# Fitting a nanobody to the helices of RelE

One glutamate on a helix of RelE, an addiction module toxin from Coriobacteriia, hydrogen-bonds to the backbone of three consecutive residues in the starting nanobody's CDR3. Beside it lies a leucine-rich patch, and beyond that an acidic stretch facing CDR2.

Target sequence: MPSVELRIADEFVEALAEVYSEHVLAGIEMALNSLKLFPESGSPRVRQSLIARYGEGLRQLVVSHFVIVYRYRSNTVDALALVYGPTIV

Starting nanobody: QLQLVESGGGLVQAGGSMRLSCAASGTGYFFLMGWHRQAPGKQRELVAKIGSERTEYDDSVKGRFTISRDNTKNTVYLQMNSLKVEDTAVYYCAARQILGGLTDYWGQGTQVTVSS

Co-folded model of the target and the binder:
Amino acid sequence: MPSVELRIADEFVEALAEVYSEHVLAGIEMALNSLKLFPESGSPRVRQSLIARYGEGLRQLVVSHFVIVYRYRSNTVDALALVYGPTIV
Amino acid sequence: QLQLVESGGGLVQAGGSMRLSCAASGTGYFFLMGWHRQAPGKQRELVAKIGSERTEYDDSVKGRFTISRDNTKNTVYLQMNSLKVEDTAVYYCAARQILGGLTDYWGQGTQVTVSS
Repeated sequence: MPSVELRIADEFVEALAEVYSEHVLAGIEMALNSLKLFPESGSPRVRQSLIARYGEGLRQLVVSHFVIVYRYRSNTVDALALVYGPTIV
Repeated sequence: QLQLVESGGGLVQAGGSMRLSCAASGTGYFFLMGWHRQAPGKQRELVAKIGSERTEYDDSVKGRFTISRDNTKNTVYLQMNSLKVEDTAVYYCAARQILGGLTDYWGQGTQVTVSS
């Protein structure tokens, strides 16, 4: 299978450091791994506030109450942000 | 294979400074790196931790210790200033990896001894 490059932004890393639930962390890891195989599996229906902040071409995956905001382009997934869902306006 | 390699420990007089270093010898995304310490007869306790840039410190070391990291080398540092006898402990580097099974990795520990 083709290998997709996964890059994790500093903002995403900072958010991971604040997740205390081992179950949620495991879910996030599983979601990131799934994107290496199925990079277009996330929903392209992303709120305008996220598009304004991170640009066009976004997709999202939901894990528990968190949203993984990423972009897939040129065989690369950029995991841009991990956002607590209730705070998205 | 991930390994954490600590350096910089030793003997120092109270009021002195010391810099600890810890390098990860593998590949991985470390979303959290840090230092813990264990004084004789006590449990291991967090000293400082760092995400990519954001830091957190135990209250007993705030203003005296500074944690930093070089993400290009997967290396974390602890600058310890104004050392006190109470800082005497074995200091352990720790790192937590995403995409590697959420494994906690620990160094072997380095002794820091502060003499009065």

Every structure and effect on binding described here comes from computation, not experiment. Residues are numbered sequentially along each chain, not by an antibody scheme. Each variant is made from, and compared with, the baseline, meaning the best design so far.

## The loops across the helical face

S52R/R96H/L99N/L102K alters two binder loops. Ser52 touches target Asp10, Val13 and Glu14, Arg96 pairs with Glu22, Leu99 rests on target Leu6 and Leu32, and Leu102 covers Leu25 and Ala26. In this model, the mutations appear to leave the binder far worse at binding. No reliable pose emerges, perhaps partly because polar side chains replace two hydrophobic contacts.

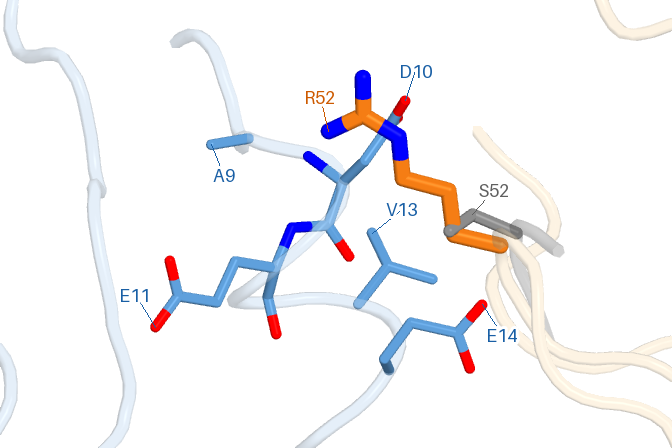
S52R is overlaid on the baseline pose near target Asp10, Val13 and Glu14, with the old side chain gray, the new one orange and target residues blue. Only one of the repeated predictions is pictured each time, with dashes for its possible hydrogen bonds; the text follows the consensus of the predictions, so the two can differ.

F31Y/D104L changes binder Phe31, which lies against target Leu16, Ala17 and Leu25, and Asp104, which has no stable partner. With this pair, the binder ends up with much weaker predicted binding. It cannot be placed with confidence, so contacts offer no explanation.

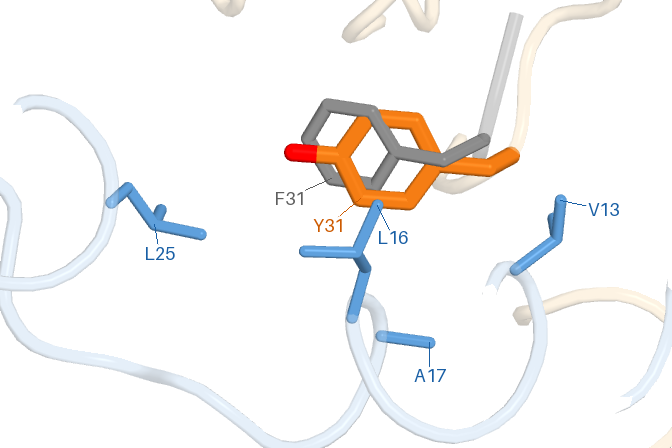
F31Y is shown beside target Val13, Leu16, Ala17 and Leu25.

G51A/L102I replaces binder Gly51, which grazes target Glu14, and Leu102, over Leu25 and Ala26. Probably, the pair leaves the binder holding on more tightly, as modelled, and it becomes the baseline. Ala51 now presses against Glu14, and Ile102 against Leu25 and Glu29. Binder Tyr29 gains target Val13 but loses a hydrogen bond to the Leu6 backbone. Snugger packing at either mutated position could explain the gain.

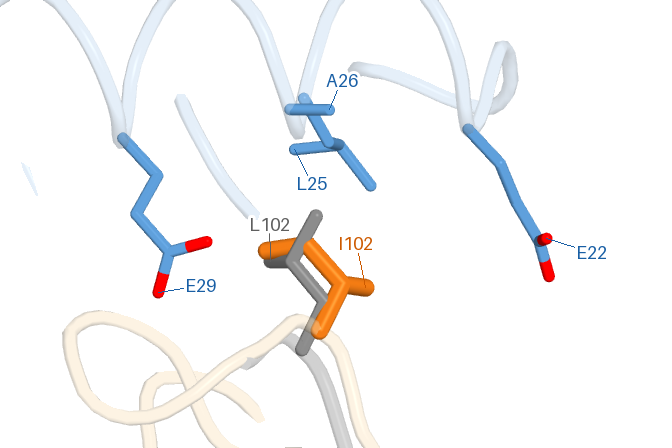
L102I is shown with target Glu22, Leu25, Ala26 and Glu29.

L32M/A51G/I102G/D104L removes those two new side chains and also changes binder Leu32, which skims target Ala17, and the noncontacting Asp104. In this model, the set appears to weaken binding greatly. No dependable pose results, and lost packing on target Glu14 and Leu25 is one plausible cause.

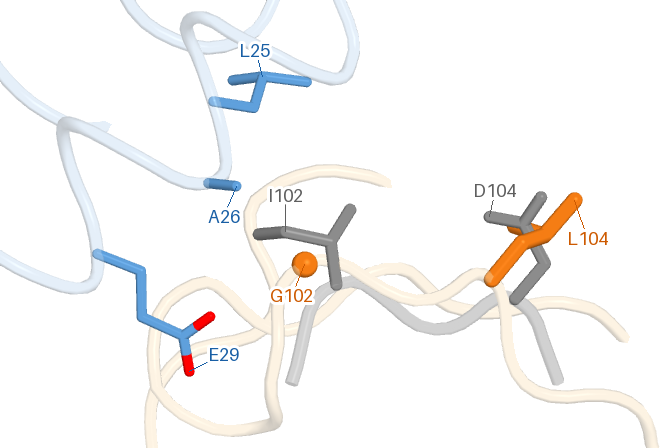
I102G/D104L is shown with target Leu25, Ala26 and Glu29.

F31Y/E53R/G100S/I102F changes the binder's Phe31 and Ile102, both touching target Leu25, plus Glu53 and Gly100, whose backbones bond to Glu14 and Glu29 respectively. As for this set, predicted binding ends up far worse. Both backbone bonds survive, but Tyr31 lacks the Leu25 contact and Phe102 reaches target Leu16. Binder Tyr29, Ile98 and Leu99 each lose a partner, suggesting that added bulk disturbs neighboring residues.

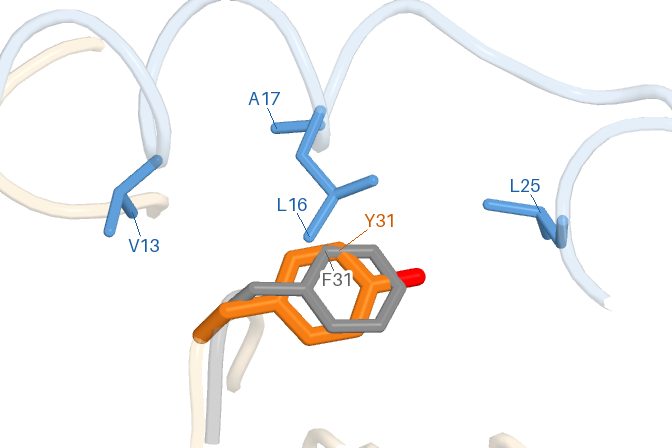
F31Y is shown among target Val13, Leu16, Ala17 and Leu25.

F31D/S52Y/R96Y/L99R replaces the binder's Phe31 and Leu99 on the leucine patch, Ser52, now hydrogen-bonded to target Asp10, and Arg96, the partner of Glu22. The likely result is a much looser predicted hold. No convincing pose is found, possibly because burying charges against leucines is costly.

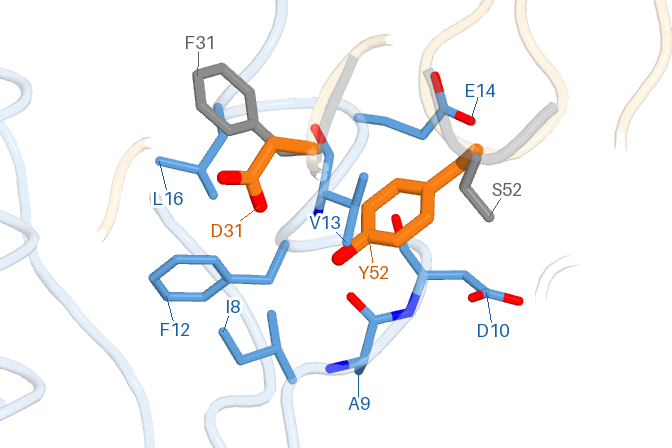
S52Y/F31D is overlaid on the baseline pose near target Asp10, Val13, Glu14 and Leu16.

## Side chains around target Glu14 and Glu29

S52G removes the binder side chain lying against target Asp10, Val13 and Glu14. In this model, it appears to improve binding, and it joins the baseline. Gly52 only brushes those residues and gives up the hydrogen bonds, while binder Arg54 takes over from Ala51 in packing against Glu14. Glycine may let the loop settle more comfortably against the helix.

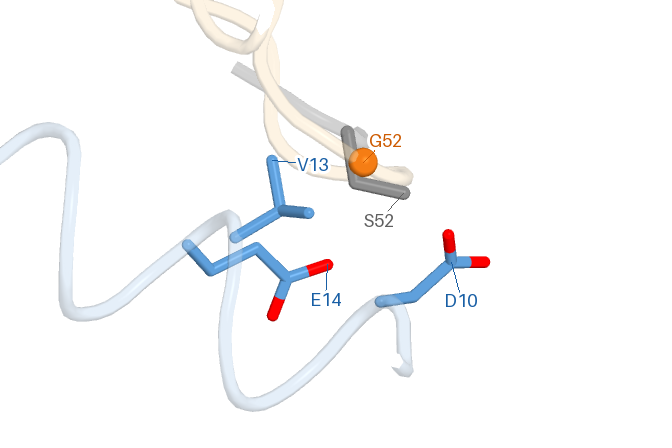
S52G is shown facing target Asp10, Val13 and Glu14.

I98V shortens a CDR3 side chain that rests on target Leu16 and Glu29. With this mutation, the binder ends up binding far worse in the prediction. Val98 keeps both partners, so the contacts do not explain the drop, although valine may fill the space less completely.

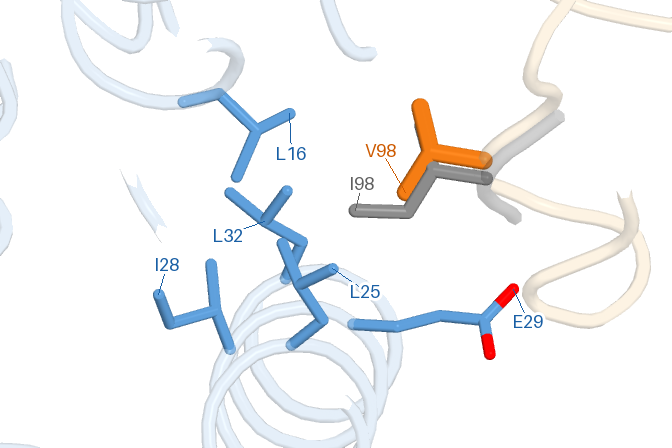
I98V is shown among target Leu16, Leu25, Ile28, Glu29 and Leu32.

A51W puts an indole ring where binder Ala51 lightly touches target Val13, Glu14 and Ala17. Probably, it leaves the binder attached much less tightly, by this computation. Trp51 packs against Glu14 and Ala17, and binder Glu53 against Asp10. These added contacts may come at the price of crowding.

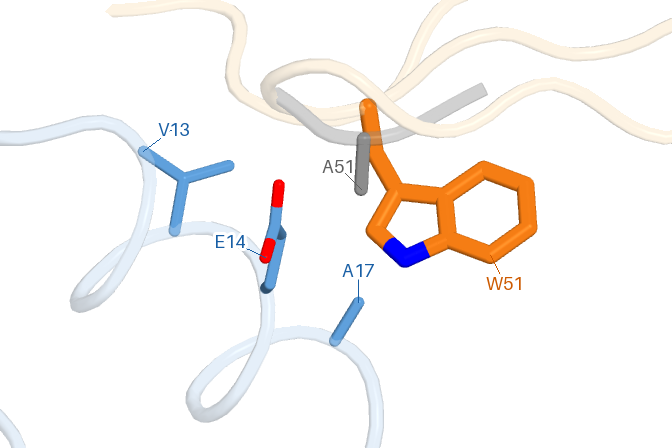
A51W is shown beside target Val13, Glu14 and Ala17.

E53N neutralizes binder Glu53, which sits near the like-charged target Asp10 and bonds to Glu14 through its backbone. In this model, binding appears no better or worse, so the baseline stays. Asn53 keeps the backbone bond and adds a hydrogen bond to Asp10, which may be worth little where water competes.

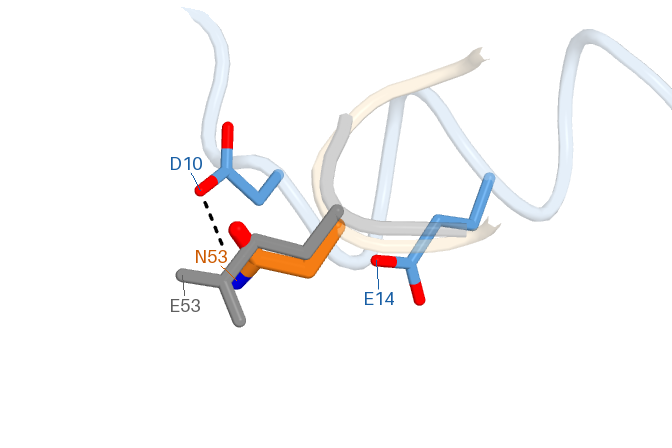
E53N is shown with target Asp10 and Glu14.

L99N/G100K changes two CDR3 residues whose backbones bond to target Glu29, with Leu99 also covering target Leu6 and Leu32. As for this pair, computed binding ends up far weaker. The pose is uncertain, and losing either leucine's hydrophobic surface or glycine's flexibility could be responsible.

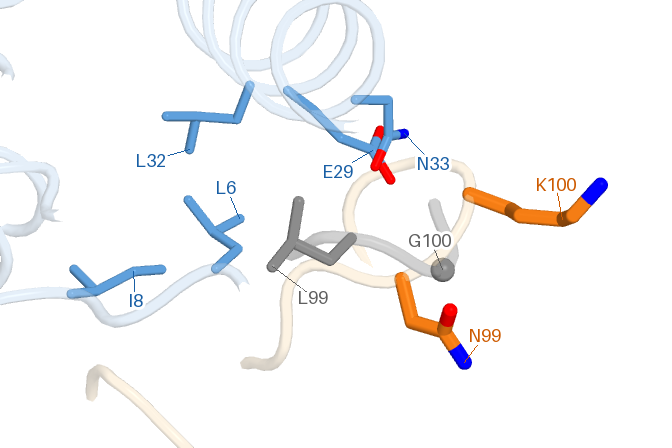
L99N/G100K is shown near target Leu6, Ile8, Glu29 and Leu32.

G52N restores a side chain where binder Gly52 skims target Asp10, Val13 and Glu14. It is expected to leave the binder holding on far less tightly. Asn52 packs against Asp10 and Glu14 and hydrogen-bonds to the latter, while binder Glu53 no longer sits close to Asp10. These changes look helpful, yet glycine outperforms both serine and asparagine, suggesting that room or backbone freedom matters more here.

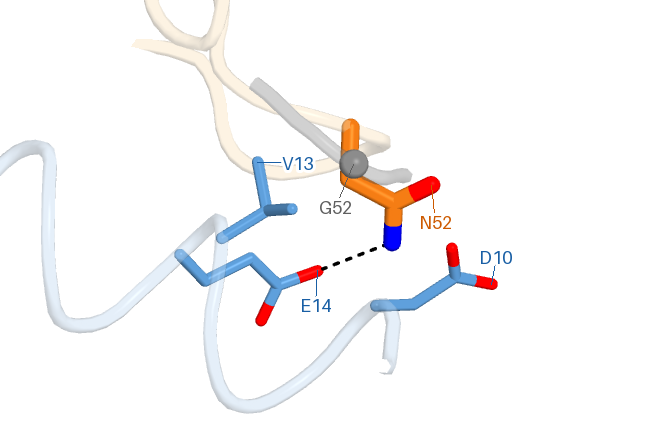
G52N is shown against target Asp10, Val13 and Glu14.

## The leucine patch and its acidic border

A51W/R54I/I98H/L99N alters binder Ala51, beside target Glu14, and Arg54, salt-bridged to Glu18, along with Ile98 and Leu99 on the leucine patch. In this model, the combination appears to make binding far worse. No trustworthy pose emerges. Trp51 is already unfavorable alone, and a more polar CDR3 may compound the problem.

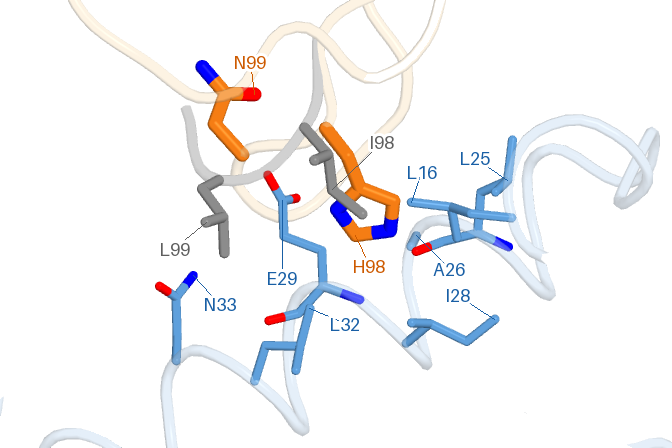
I98H/L99N is overlaid on the baseline pose near target Leu16, Leu25, Glu29 and Leu32.

I102F enlarges the binder residue lying on target Leu25 and Glu29. With phenylalanine here, predicted binding ends up much worse. The ring keeps both partners and adds Leu16, but binder Ile98 trades target Glu29 for Ile8, Tyr29 loses Ile8, and Leu99 loses Leu6. The earlier Phe102 variant shows the same shifts, suggesting that the ring displaces its neighbors.

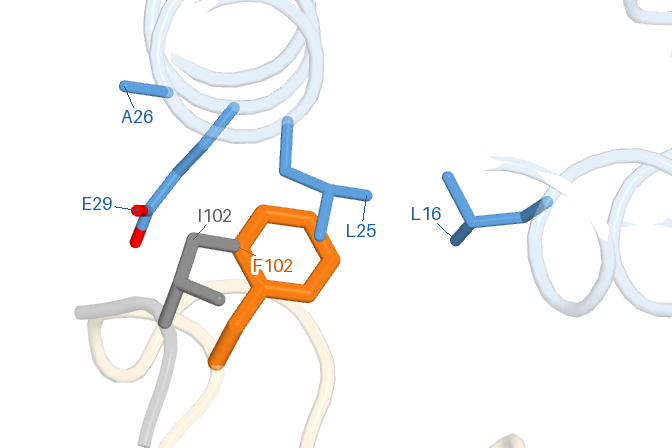
I102F is shown with target Leu16, Leu25, Ala26 and Glu29.

F31Y/E53R/T103R/D104L changes binder Phe31, now on target Leu16 and Ala17, Glu53, near Asp10, and two CDR3 residues without lasting contacts. Probably, the set leaves the binder gripping more tightly, as predicted, and it becomes the baseline. Tyr31 keeps both partners, Arg53 forms a salt bridge with Asp10, and Arg103 and Leu104 make no steady contact.

Turning repulsion into attraction is a plausible reason, but no variant isolates it. F31Y, E53R and D104L all occur in earlier unfavorable combinations, so their value seems to depend on the surrounding sequence.

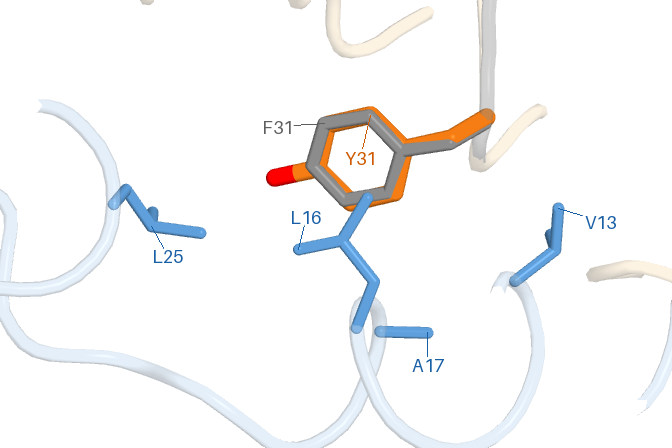
F31Y is shown next to target Val13, Leu16, Ala17 and Leu25.

Y31V/R54T/L99M/I102V replaces the binder's Tyr31, Leu99 and Ile102 across the leucine patch, plus Arg54, now salt-bridged to target Glu14. In this model, the mutations appear to leave binding far weaker. Val31 loses target Ala17, and Thr54 offers Glu14 hydrogen bonds in place of a charge. Met99 adds target Asn33, while Val102 keeps the same partners. Thinner packing and the lost salt bridge may both contribute.

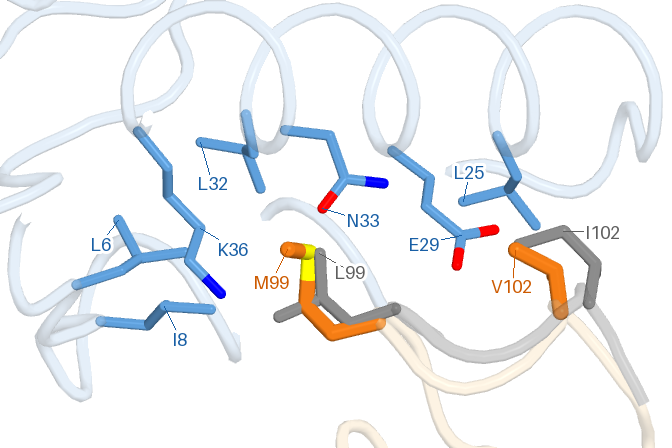
L99M/I102V is shown with target Leu6, Leu25, Glu29, Leu32 and Asn33.

## The whole interface

The best design carries F31Y/G51A/S52G/E53R/L102I/T103R/D104L. It is predicted to bind far better than the starting nanobody, with a confidently modelled interface.

Final sequence: QLQLVESGGGLVQAGGSMRLSCAASGTGYFYLMGWHRQAPGKQRELVAKIAGRRTEYDDSVKGRFTISRDNTKNTVYLQMNSLKVEDTAVYYCAARQILGGIRLYWGQGTQVTVSS

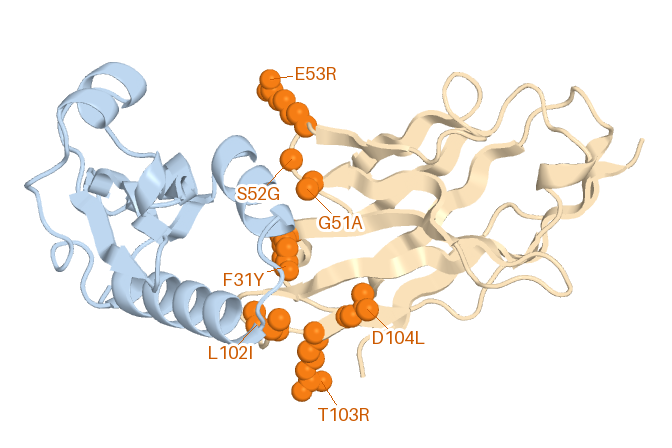
The final complex shows the target in pale blue and the binder in pale orange, with side chains that differ from the start as orange spheres.

The predictions favor closely fitted aliphatic side chains in CDR3: Ile98 on target Leu16, Leu99 on target Leu6 and Leu32, and Ile102 on Leu25. The backbone of binder Leu99, Gly100 and Gly101 holds target Glu29. In CDR1, aromatic Tyr29 covers target Ile8 and Val13, while Tyr31 covers Leu16 and Ala17. In CDR2, the favored pattern is small residues at 51 and 52, followed by arginines at 53 and 54 facing target Asp10 and Glu14.

The predictions argue against tryptophan at binder position 51, asparagine at 52, valine at 98 and phenylalanine at 102. Polar or charged replacements on the leucine patch also fare poorly, though that evidence comes only from combined mutations. On this surface, a side chain of suitable size appears to count for more than extra contacts.